# Fitting an antibody Fv to Acinetobacter RecX

How can a protein grip a surface crowded with charges that water already solvates well? That is the problem at this site on the regulatory protein RecX from Acinetobacter, where acidic and basic side chains lie among a few hydrophobic ones on helices and loops. A binder has to cover the nonpolar patches while giving partners to the polar groups it buries. All structures and binding effects here are computed, not measured, and they may be mistaken.

The target sequence: MPKDLDPKDVIMNNELTDELFVKYDLQTIDTDVLINKYHKCSKKMQKIIFSIFVERGFDKKEIEELLASKG

The starting Fv: VH: EVQLVQSGAEVKKPGASVKVSCKASGYSILYLKMHWVRQAPGQGLEWIGYILPGISRTTYRRKFQGRVTMTADTSTSTVYMELSSLRSEDTAVYYCARGADEPRGTRGFEYWGQGTLVTVSS VL: DVQVTQSPSSLSASVGDRVTITCRSSQSALSSNGRNYLSWYLHKPGKAPQLLIYEASNRASGVPDRFSGSGSGTDFTLTISSLQPEDFATYYCQQYSSSSSTFGQGTKVEIK

Binder residues carry HC or LC for the heavy or light chain, and residues without a prefix belong to RecX. Numbering runs sequentially along each chain and follows no antibody scheme.

In the starting model, HC Tyr31 lies against Thr31, Asp32, Ile35 and Leu66. HC Lys33 forms a salt bridge with Glu62, which is also surrounded by HC Tyr50, HC Leu52, HC Ile55 and HC Arg57. CDR-H3 reaches Thr28 and Arg56, and the light chain meets Glu55, Phe58 and Asp59. Each mutant is made from the baseline, the best design so far, and compared with it.

1. Does HC Gly108 to Pro strengthen the predicted hold on RecX? No, modelled binding gets weaker, and the baseline stands. This CDR-H3 glycine has no steady contact with the target, and the mutant cannot be placed reliably, so contacts do not explain the loss. Proline restricts the backbone and may exclude a loop shape that glycine allows.

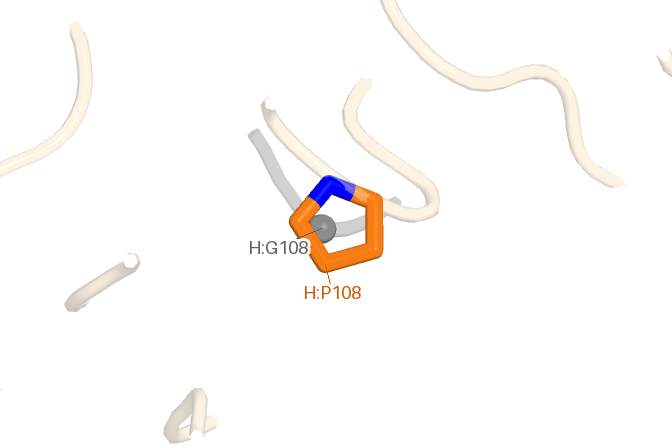
HC Gly108 to Pro is shown with the old residue in gray and the new in orange, with no target residue, otherwise blue, near enough to draw. Dashes in these pictures mark polar contacts in a single prediction; a bond that most other predictions lack is treated as absent in the text.

2. Is the HC Thr106 to Leu mutant predicted to retain, exceed or fall short of the baseline's binding? It exceeds it in the prediction and becomes the baseline. At this CDR-H3 position, threonine rests against Arg56, whereas leucine rests against Gly57. A glycine leaves its backbone exposed, and the longer, nonpolar leucine plausibly covers that stretch of target loop well.

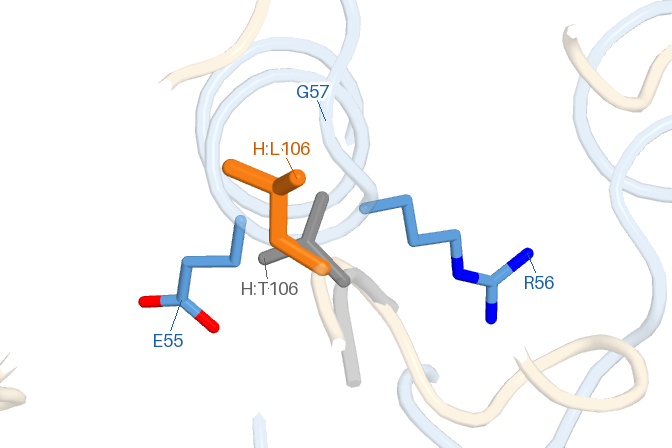
HC Thr106 to Leu is shown with target Glu55, Arg56 and Gly57.

3. How does HC Gly54 to Ala change computed affinity? It probably raises it, and the alanine is carried forward. The CDR-H2 glycine has no lasting contact, while the added methyl group just brushes Leu66. Nearby, HC Arg57 loses both its salt bridge with Glu62 and an unfavorable closeness to Lys61. The gain could come from the small contact, that rearrangement or a less flexible loop.

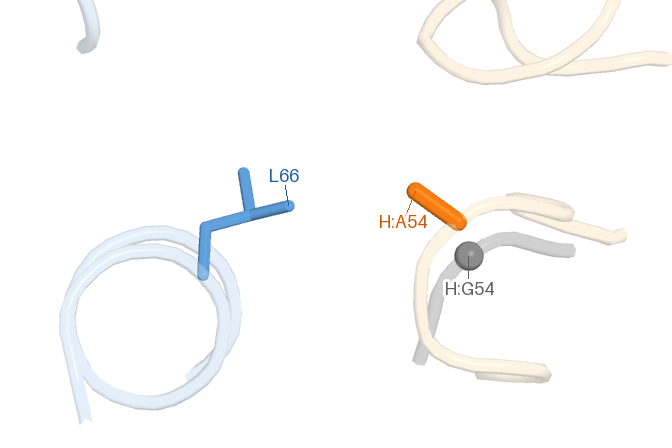
HC Gly54 to Ala is shown beside target Leu66.

4. Does HC Tyr50 to Met tighten the modelled grip? No, predicted binding gets far weaker, so the tyrosine stays. From CDR-H2 it both lies against Glu62 and hydrogen bonds to it, whereas methionine only grazes that residue. Methionine has no hydroxyl to offer, which likely leaves a partly buried carboxylate short of a partner.

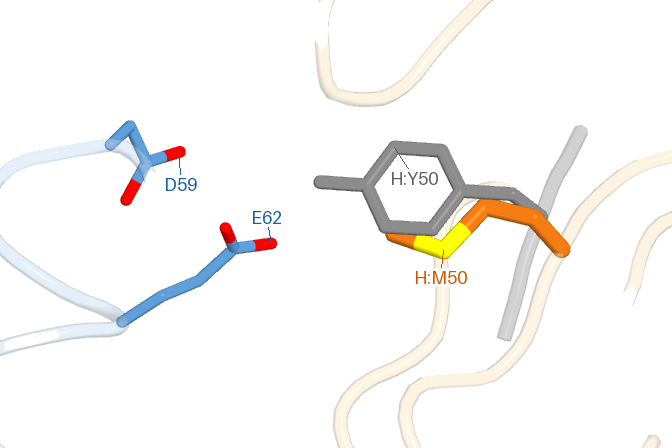
HC Tyr50 to Met is shown with target Asp59 and Glu62.

5. Is HC Ile55 to Gln expected to match, exceed or fall short of the baseline? It falls far short in predicted binding and is dropped. The CDR-H2 isoleucine sits against Glu62, Glu65 and Leu66 along a target helix, and the mutant has no dependable pose. Even glutamates have nonpolar stems, and together with Leu66 these seem to make a surface better suited to a hydrocarbon than to an amide.

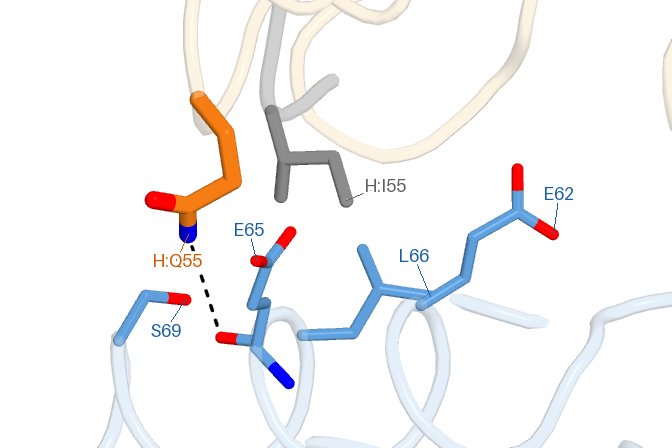
HC Ile55 to Gln is shown with target Glu62, Glu65, Leu66 and Ser69.

6. How do HC Pro103 to Val and HC Gly105 to Pro together change predicted affinity? They probably raise it, and both enter the baseline. The old proline lightly touches Gln27 and Arg56, and valine extends that light touch to Thr28 and Glu55. The old glycine skims Glu55 and Arg56, while the new proline settles against Arg56. HC Arg57 also loses a salt bridge with Glu65. CDR-H3 may now fit more closely, but this mutant alone cannot assign the credit to either replacement.

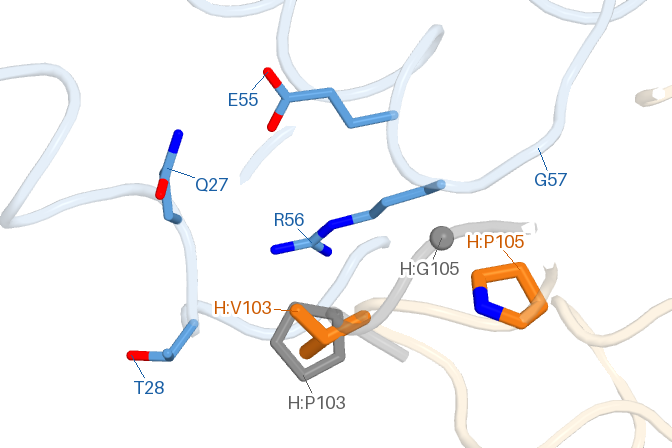
HC Pro103 to Val and HC Gly105 to Pro are shown with target Gln27, Thr28, Glu55, Arg56 and Gly57.

7. Does LC Ser99 to Arg strengthen predicted binding? No, it stays roughly where it was, and the serine is kept. This CDR-L3 serine hardly reaches Asp59, whereas arginine lies against it and forms a salt bridge. Meanwhile, HC Arg57 gives up its own bridge to Asp59 and pairs with Glu65. The arginines appear to trade partners with little net benefit, so a new salt bridge should be judged along with what it displaces.

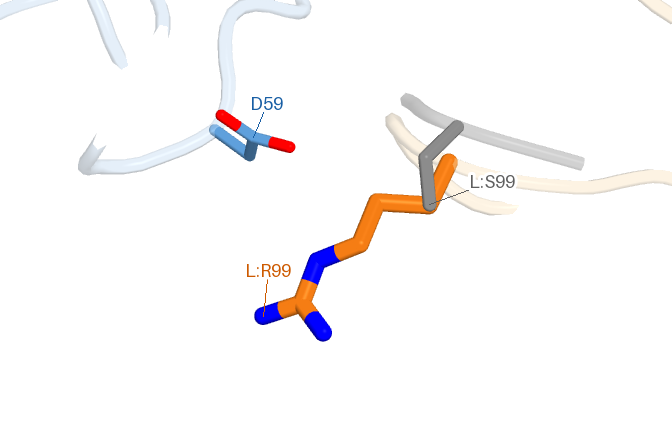
LC Ser99 to Arg is shown beside target Asp59.

8. With HC Glu102 to Val and HC Val103 to Thr, does computed binding retain its level, exceed it or fall short? It falls short, and neither replacement is kept. In the baseline, HC Glu102 hydrogen bonds to both the backbone and the side chain of Thr31, while valine there makes no steady contact. Threonine next door keeps faint contacts with Gln27, Glu55 and Arg56 but loses Thr28. The missing hydrogen bonds are a plausible cause, although the two replacements are not separated.

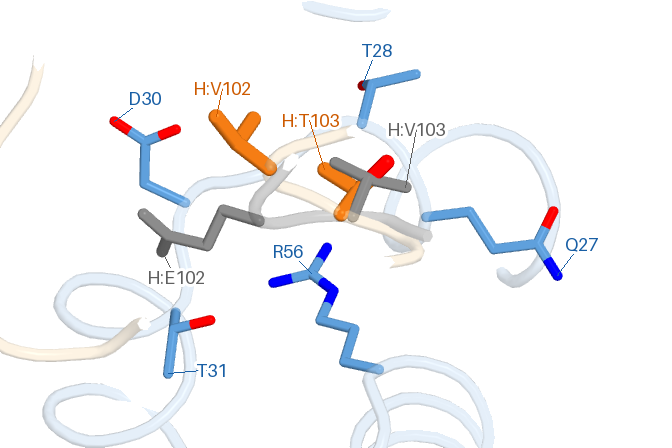
HC Glu102 to Val and HC Val103 to Thr are shown with target Gln27, Thr28, Asp30, Thr31 and Arg56.

9. How do HC Arg57 to Tyr and HC Pro105 to Asp change modelled affinity? They probably lower it greatly, leaving the baseline as it is. The arginine bridges to Asp59 and leans on Glu62, and the proline rests on Arg56. The mutant yields no trustworthy pose. Removing a positive charge and adding a negative one could both hurt against a largely acidic site, and their shares are unknown.

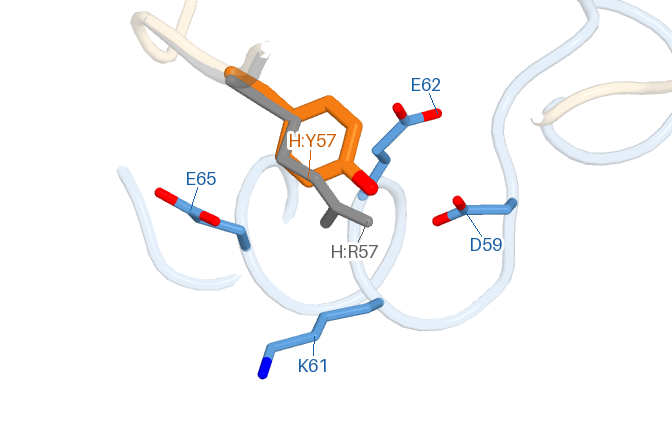
HC Arg57 to Tyr is shown with the mutant laid onto the baseline's pose, near target Asp59, Lys61, Glu62 and Glu65.

10. Does HC Ile55 to His improve the computed hold on the target? No, binding is predicted to get much weaker, and isoleucine remains. Histidine still meets Glu65 and Leu66 and adds Ser69, but it no longer lies against Glu62. HC Arg57 also switches from Asp59 to Glu65. Taken with the glutamine mutant, this suggests that the position needs a branched nonpolar shape that polar side chains imitate poorly.

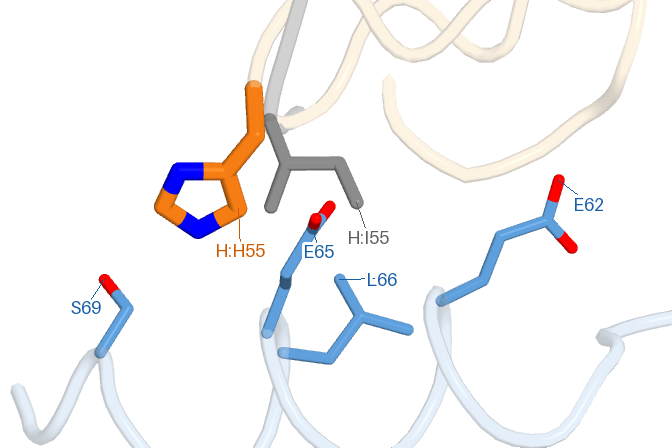
HC Ile55 to His is shown with target Glu62, Glu65, Leu66 and Ser69.

11. Is the LC Ser98 to Thr mutant predicted to retain, exceed or fall short of the baseline's binding? It is expected to retain it, and the baseline is unchanged. The CDR-L3 serine sits against Gly57 and Phe58, and threonine keeps both while adding Asp59. There seems to be room for the extra methyl group but little reward for it.

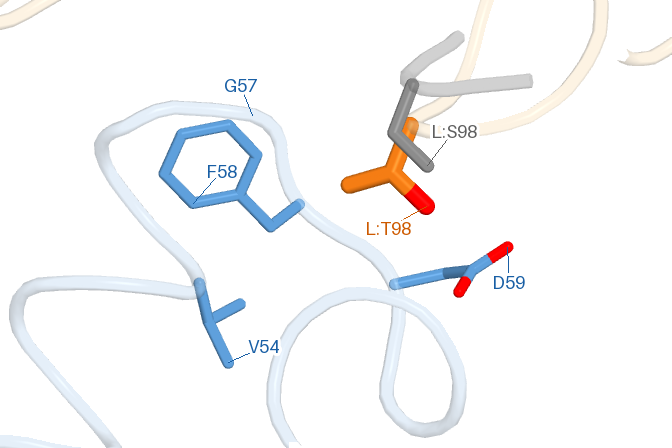
LC Ser98 to Thr is shown with target Val54, Gly57, Phe58 and Asp59.

12. How do HC Arg57 to His and HC Arg104 to Tyr change predicted affinity? They probably lower it sharply, and both are discarded. Histidine stays against Glu62 and hydrogen bonds to it, but the salt bridge to Asp59 is gone. At HC position 104, arginine and tyrosine alike only brush Gln27. The contacts point toward the lost bridge, though a double mutant cannot establish that.

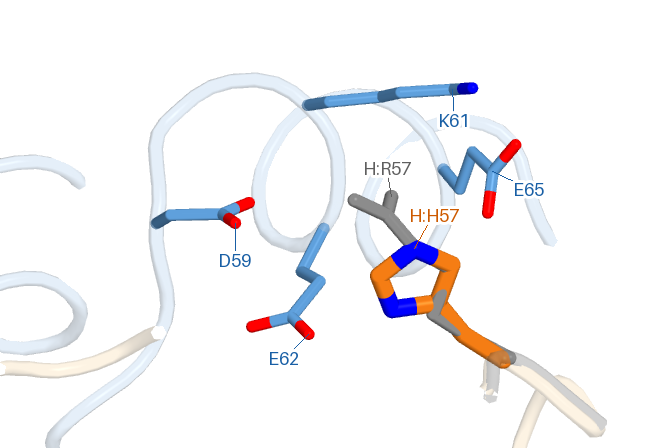
HC Arg57 to His is shown with target Asp59, Lys61, Glu62 and Glu65.

13. Does HC Arg57 to His alone strengthen modelled binding? No, it gets far weaker in the prediction, so the arginine stays. The pose shifts, with histidine lying against Val33 instead of Asp59 and Glu62, and HC Glu102 loses its hydrogen bond to the Thr31 backbone. This replacement is therefore enough for a large predicted loss. Histidine is shorter and mostly neutral, so it presumably lacks the reach and charge that suit these carboxylates.

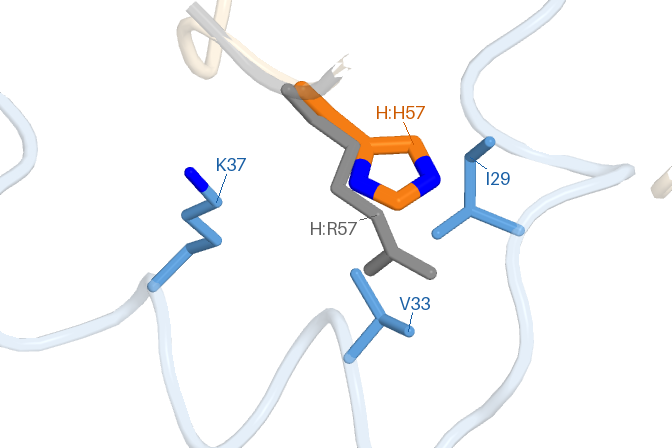
HC Arg57 to His is shown with the baseline binder laid onto the new pose, near target Ile29, Val33 and Lys37.

14. Does HC Tyr31 to Gln match, exceed or fall short of the baseline in computed binding? It falls far short and is set aside. The CDR-H1 tyrosine spans Thr31, Asp32, Ile35 and Leu66, and no reliable pose emerges for the mutant. Glutamine can form hydrogen bonds, but it probably cannot stand in for a broad ring over this partly hydrophobic patch.

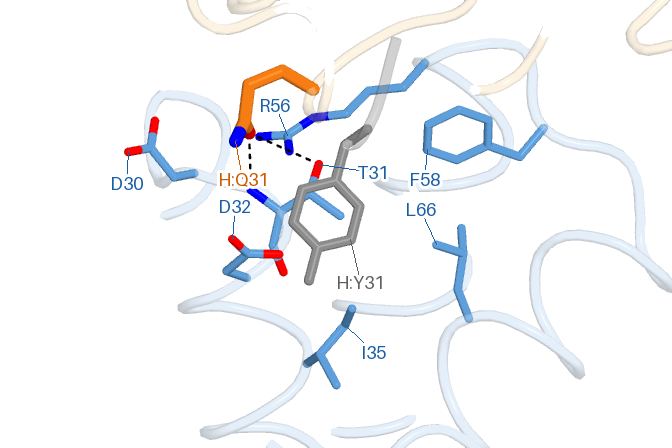
HC Tyr31 to Gln is shown with target Asp30, Thr31, Asp32, Ile35, Arg56, Phe58 and Leu66.

15. How does HC Pro105 to Gly change expected affinity? It probably leaves it about the same, and the baseline keeps its proline. Firm contact with Arg56 gives way to glancing contact with Glu55 and Arg56. Meanwhile, HC Val103 settles onto Thr28, and HC Glu102 comes near the like charge of Asp30. Since this reverses half of mutant 6 at no clear cost, HC Val103 appears able to sustain that gain without the proline.

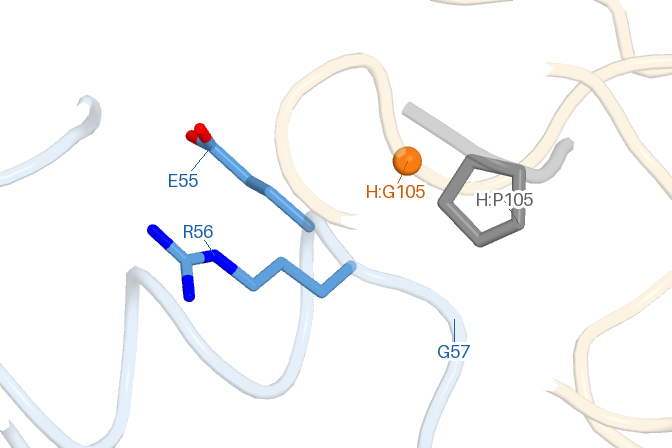
HC Pro105 to Gly is shown with target Glu55, Arg56 and Gly57.

16. Do HC Glu102 to Asp and HC Pro105 to Asp strengthen the predicted grip? No, computed binding gets far weaker, and neither is adopted. The aspartate at HC position 102 loses both hydrogen bonds to Thr31 and merely grazes Arg56, while the one at HC position 105 has no steady contact. The first may be too short to reach, and the second may bring an unpaired charge near Glu55. Either or both could be responsible.

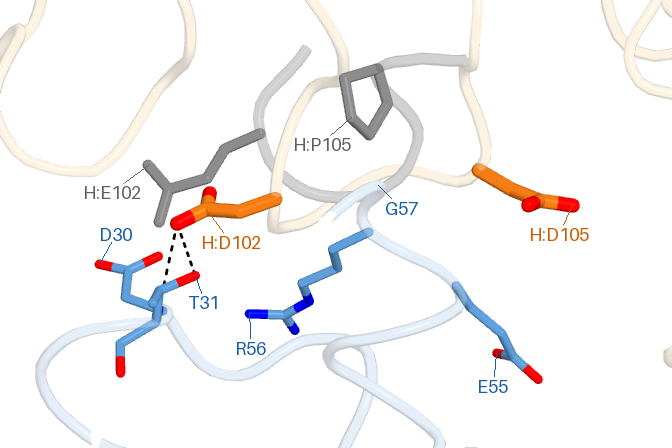
HC Glu102 to Asp and HC Pro105 to Asp are shown with target Asp30, Thr31, Glu55, Arg56 and Gly57.

17. Is HC Tyr31 to Leu expected to retain, exceed or fall short of the baseline's binding? It is predicted to fall short, and tyrosine is kept. Leucine still covers Thr31, Asp32 and Ile35 but misses Leu66. Elsewhere, HC Arg57 gains a salt bridge with Glu62, and HC Glu102 presses against Thr31 while nearing the negative Asp30. The loss is milder than with glutamine, suggesting that nonpolar bulk does part of the job and the ring's reach does more.

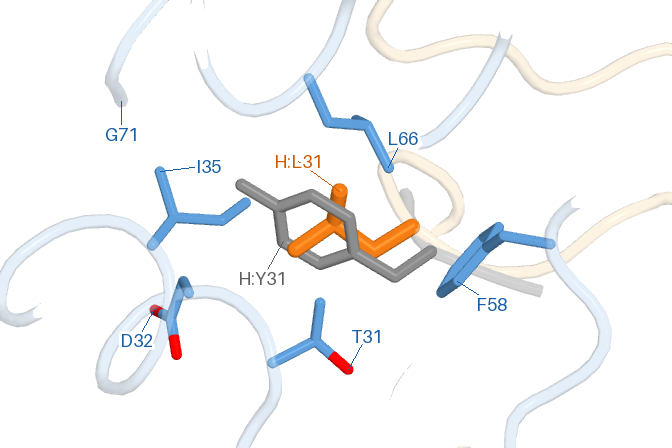
HC Tyr31 to Leu is shown with target Thr31, Asp32, Ile35, Phe58, Leu66 and Gly71.

18. How does HC Ala54 to Phe change predicted affinity? It probably lowers it greatly, so alanine remains. Phenylalanine lies against Leu66, which alanine only brushes, and HC Arg57 gains a salt bridge with Glu62. These added contacts do not explain the loss. One possibility is that a position with room for a methyl group cannot take a ring without straining CDR-H2.

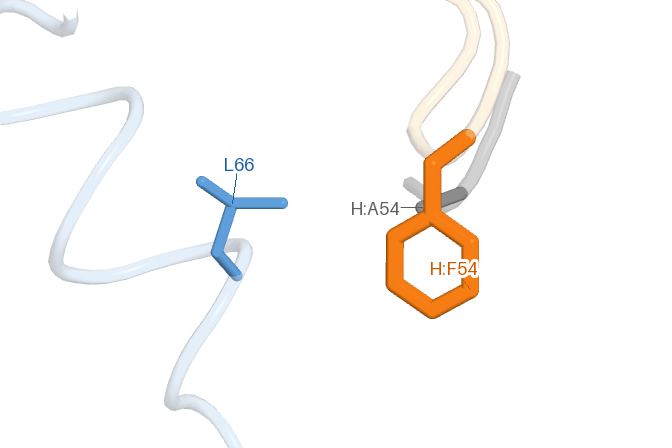
HC Ala54 to Phe is shown beside target Leu66.

The best design of the series is mutant 6, which carries HC Gly54 to Ala, HC Pro103 to Val, HC Gly105 to Pro and HC Thr106 to Leu. It ranks far above the start in predicted binding, and its interface is modelled with moderate confidence.

Its sequence: VH: EVQLVQSGAEVKKPGASVKVSCKASGYSILYLKMHWVRQAPGQGLEWIGYILPAISRTTYRRKFQGRVTMTADTSTSTVYMELSSLRSEDTAVYYCARGADEVRPLRGFEYWGQGTLVTVSS VL: DVQVTQSPSSLSASVGDRVTITCRSSQSALSSNGRNYLSWYLHKPGKAPQLLIYEASNRASGVPDRFSGSGSGTDFTLTISSLQPEDFATYYCQQYSSSSSTFGQGTKVEIK

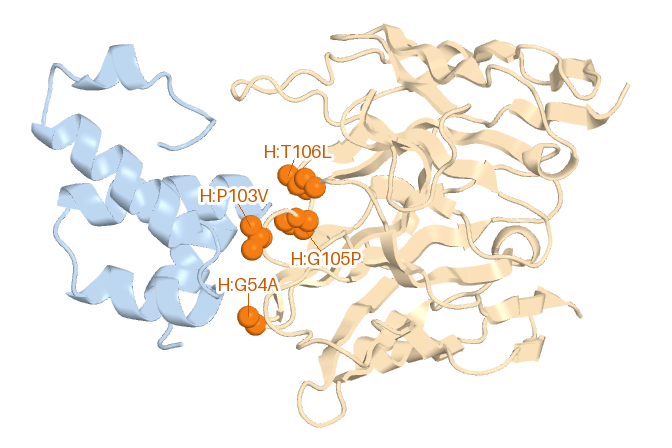
The whole final complex is shown with RecX in pale blue, the binder in pale orange and the side chains that differ from the start as orange spheres.

What, then, does RecX want from a binder? The predictions favor partners for its carboxylates: a long, positive HC Arg57 for Asp59 and a hydrogen-bonding HC Tyr50 for Glu62. HC Lys33 and HC Leu52 also meet Glu62 in the model, though no mutant tests them. Around Leu66, the predictions favor an aromatic HC Tyr31, a branched nonpolar HC Ile55 and a small HC Ala54. In CDR-H3 they favor HC Leu106 over the target's Gly57 and, less directly, HC Val103 and an HC Glu102 long enough to reach Thr31. HC position 105 accepts proline or glycine, and the two CDR-L3 replacements make little difference.

The predictions argue against polar replacements at HC position 55, giving up the rings at HC positions 31 and 50, or removing the charge at HC position 57. They also disfavor a bulky ring at HC position 54, proline at HC position 108 and paired aspartates at HC positions 102 and 105.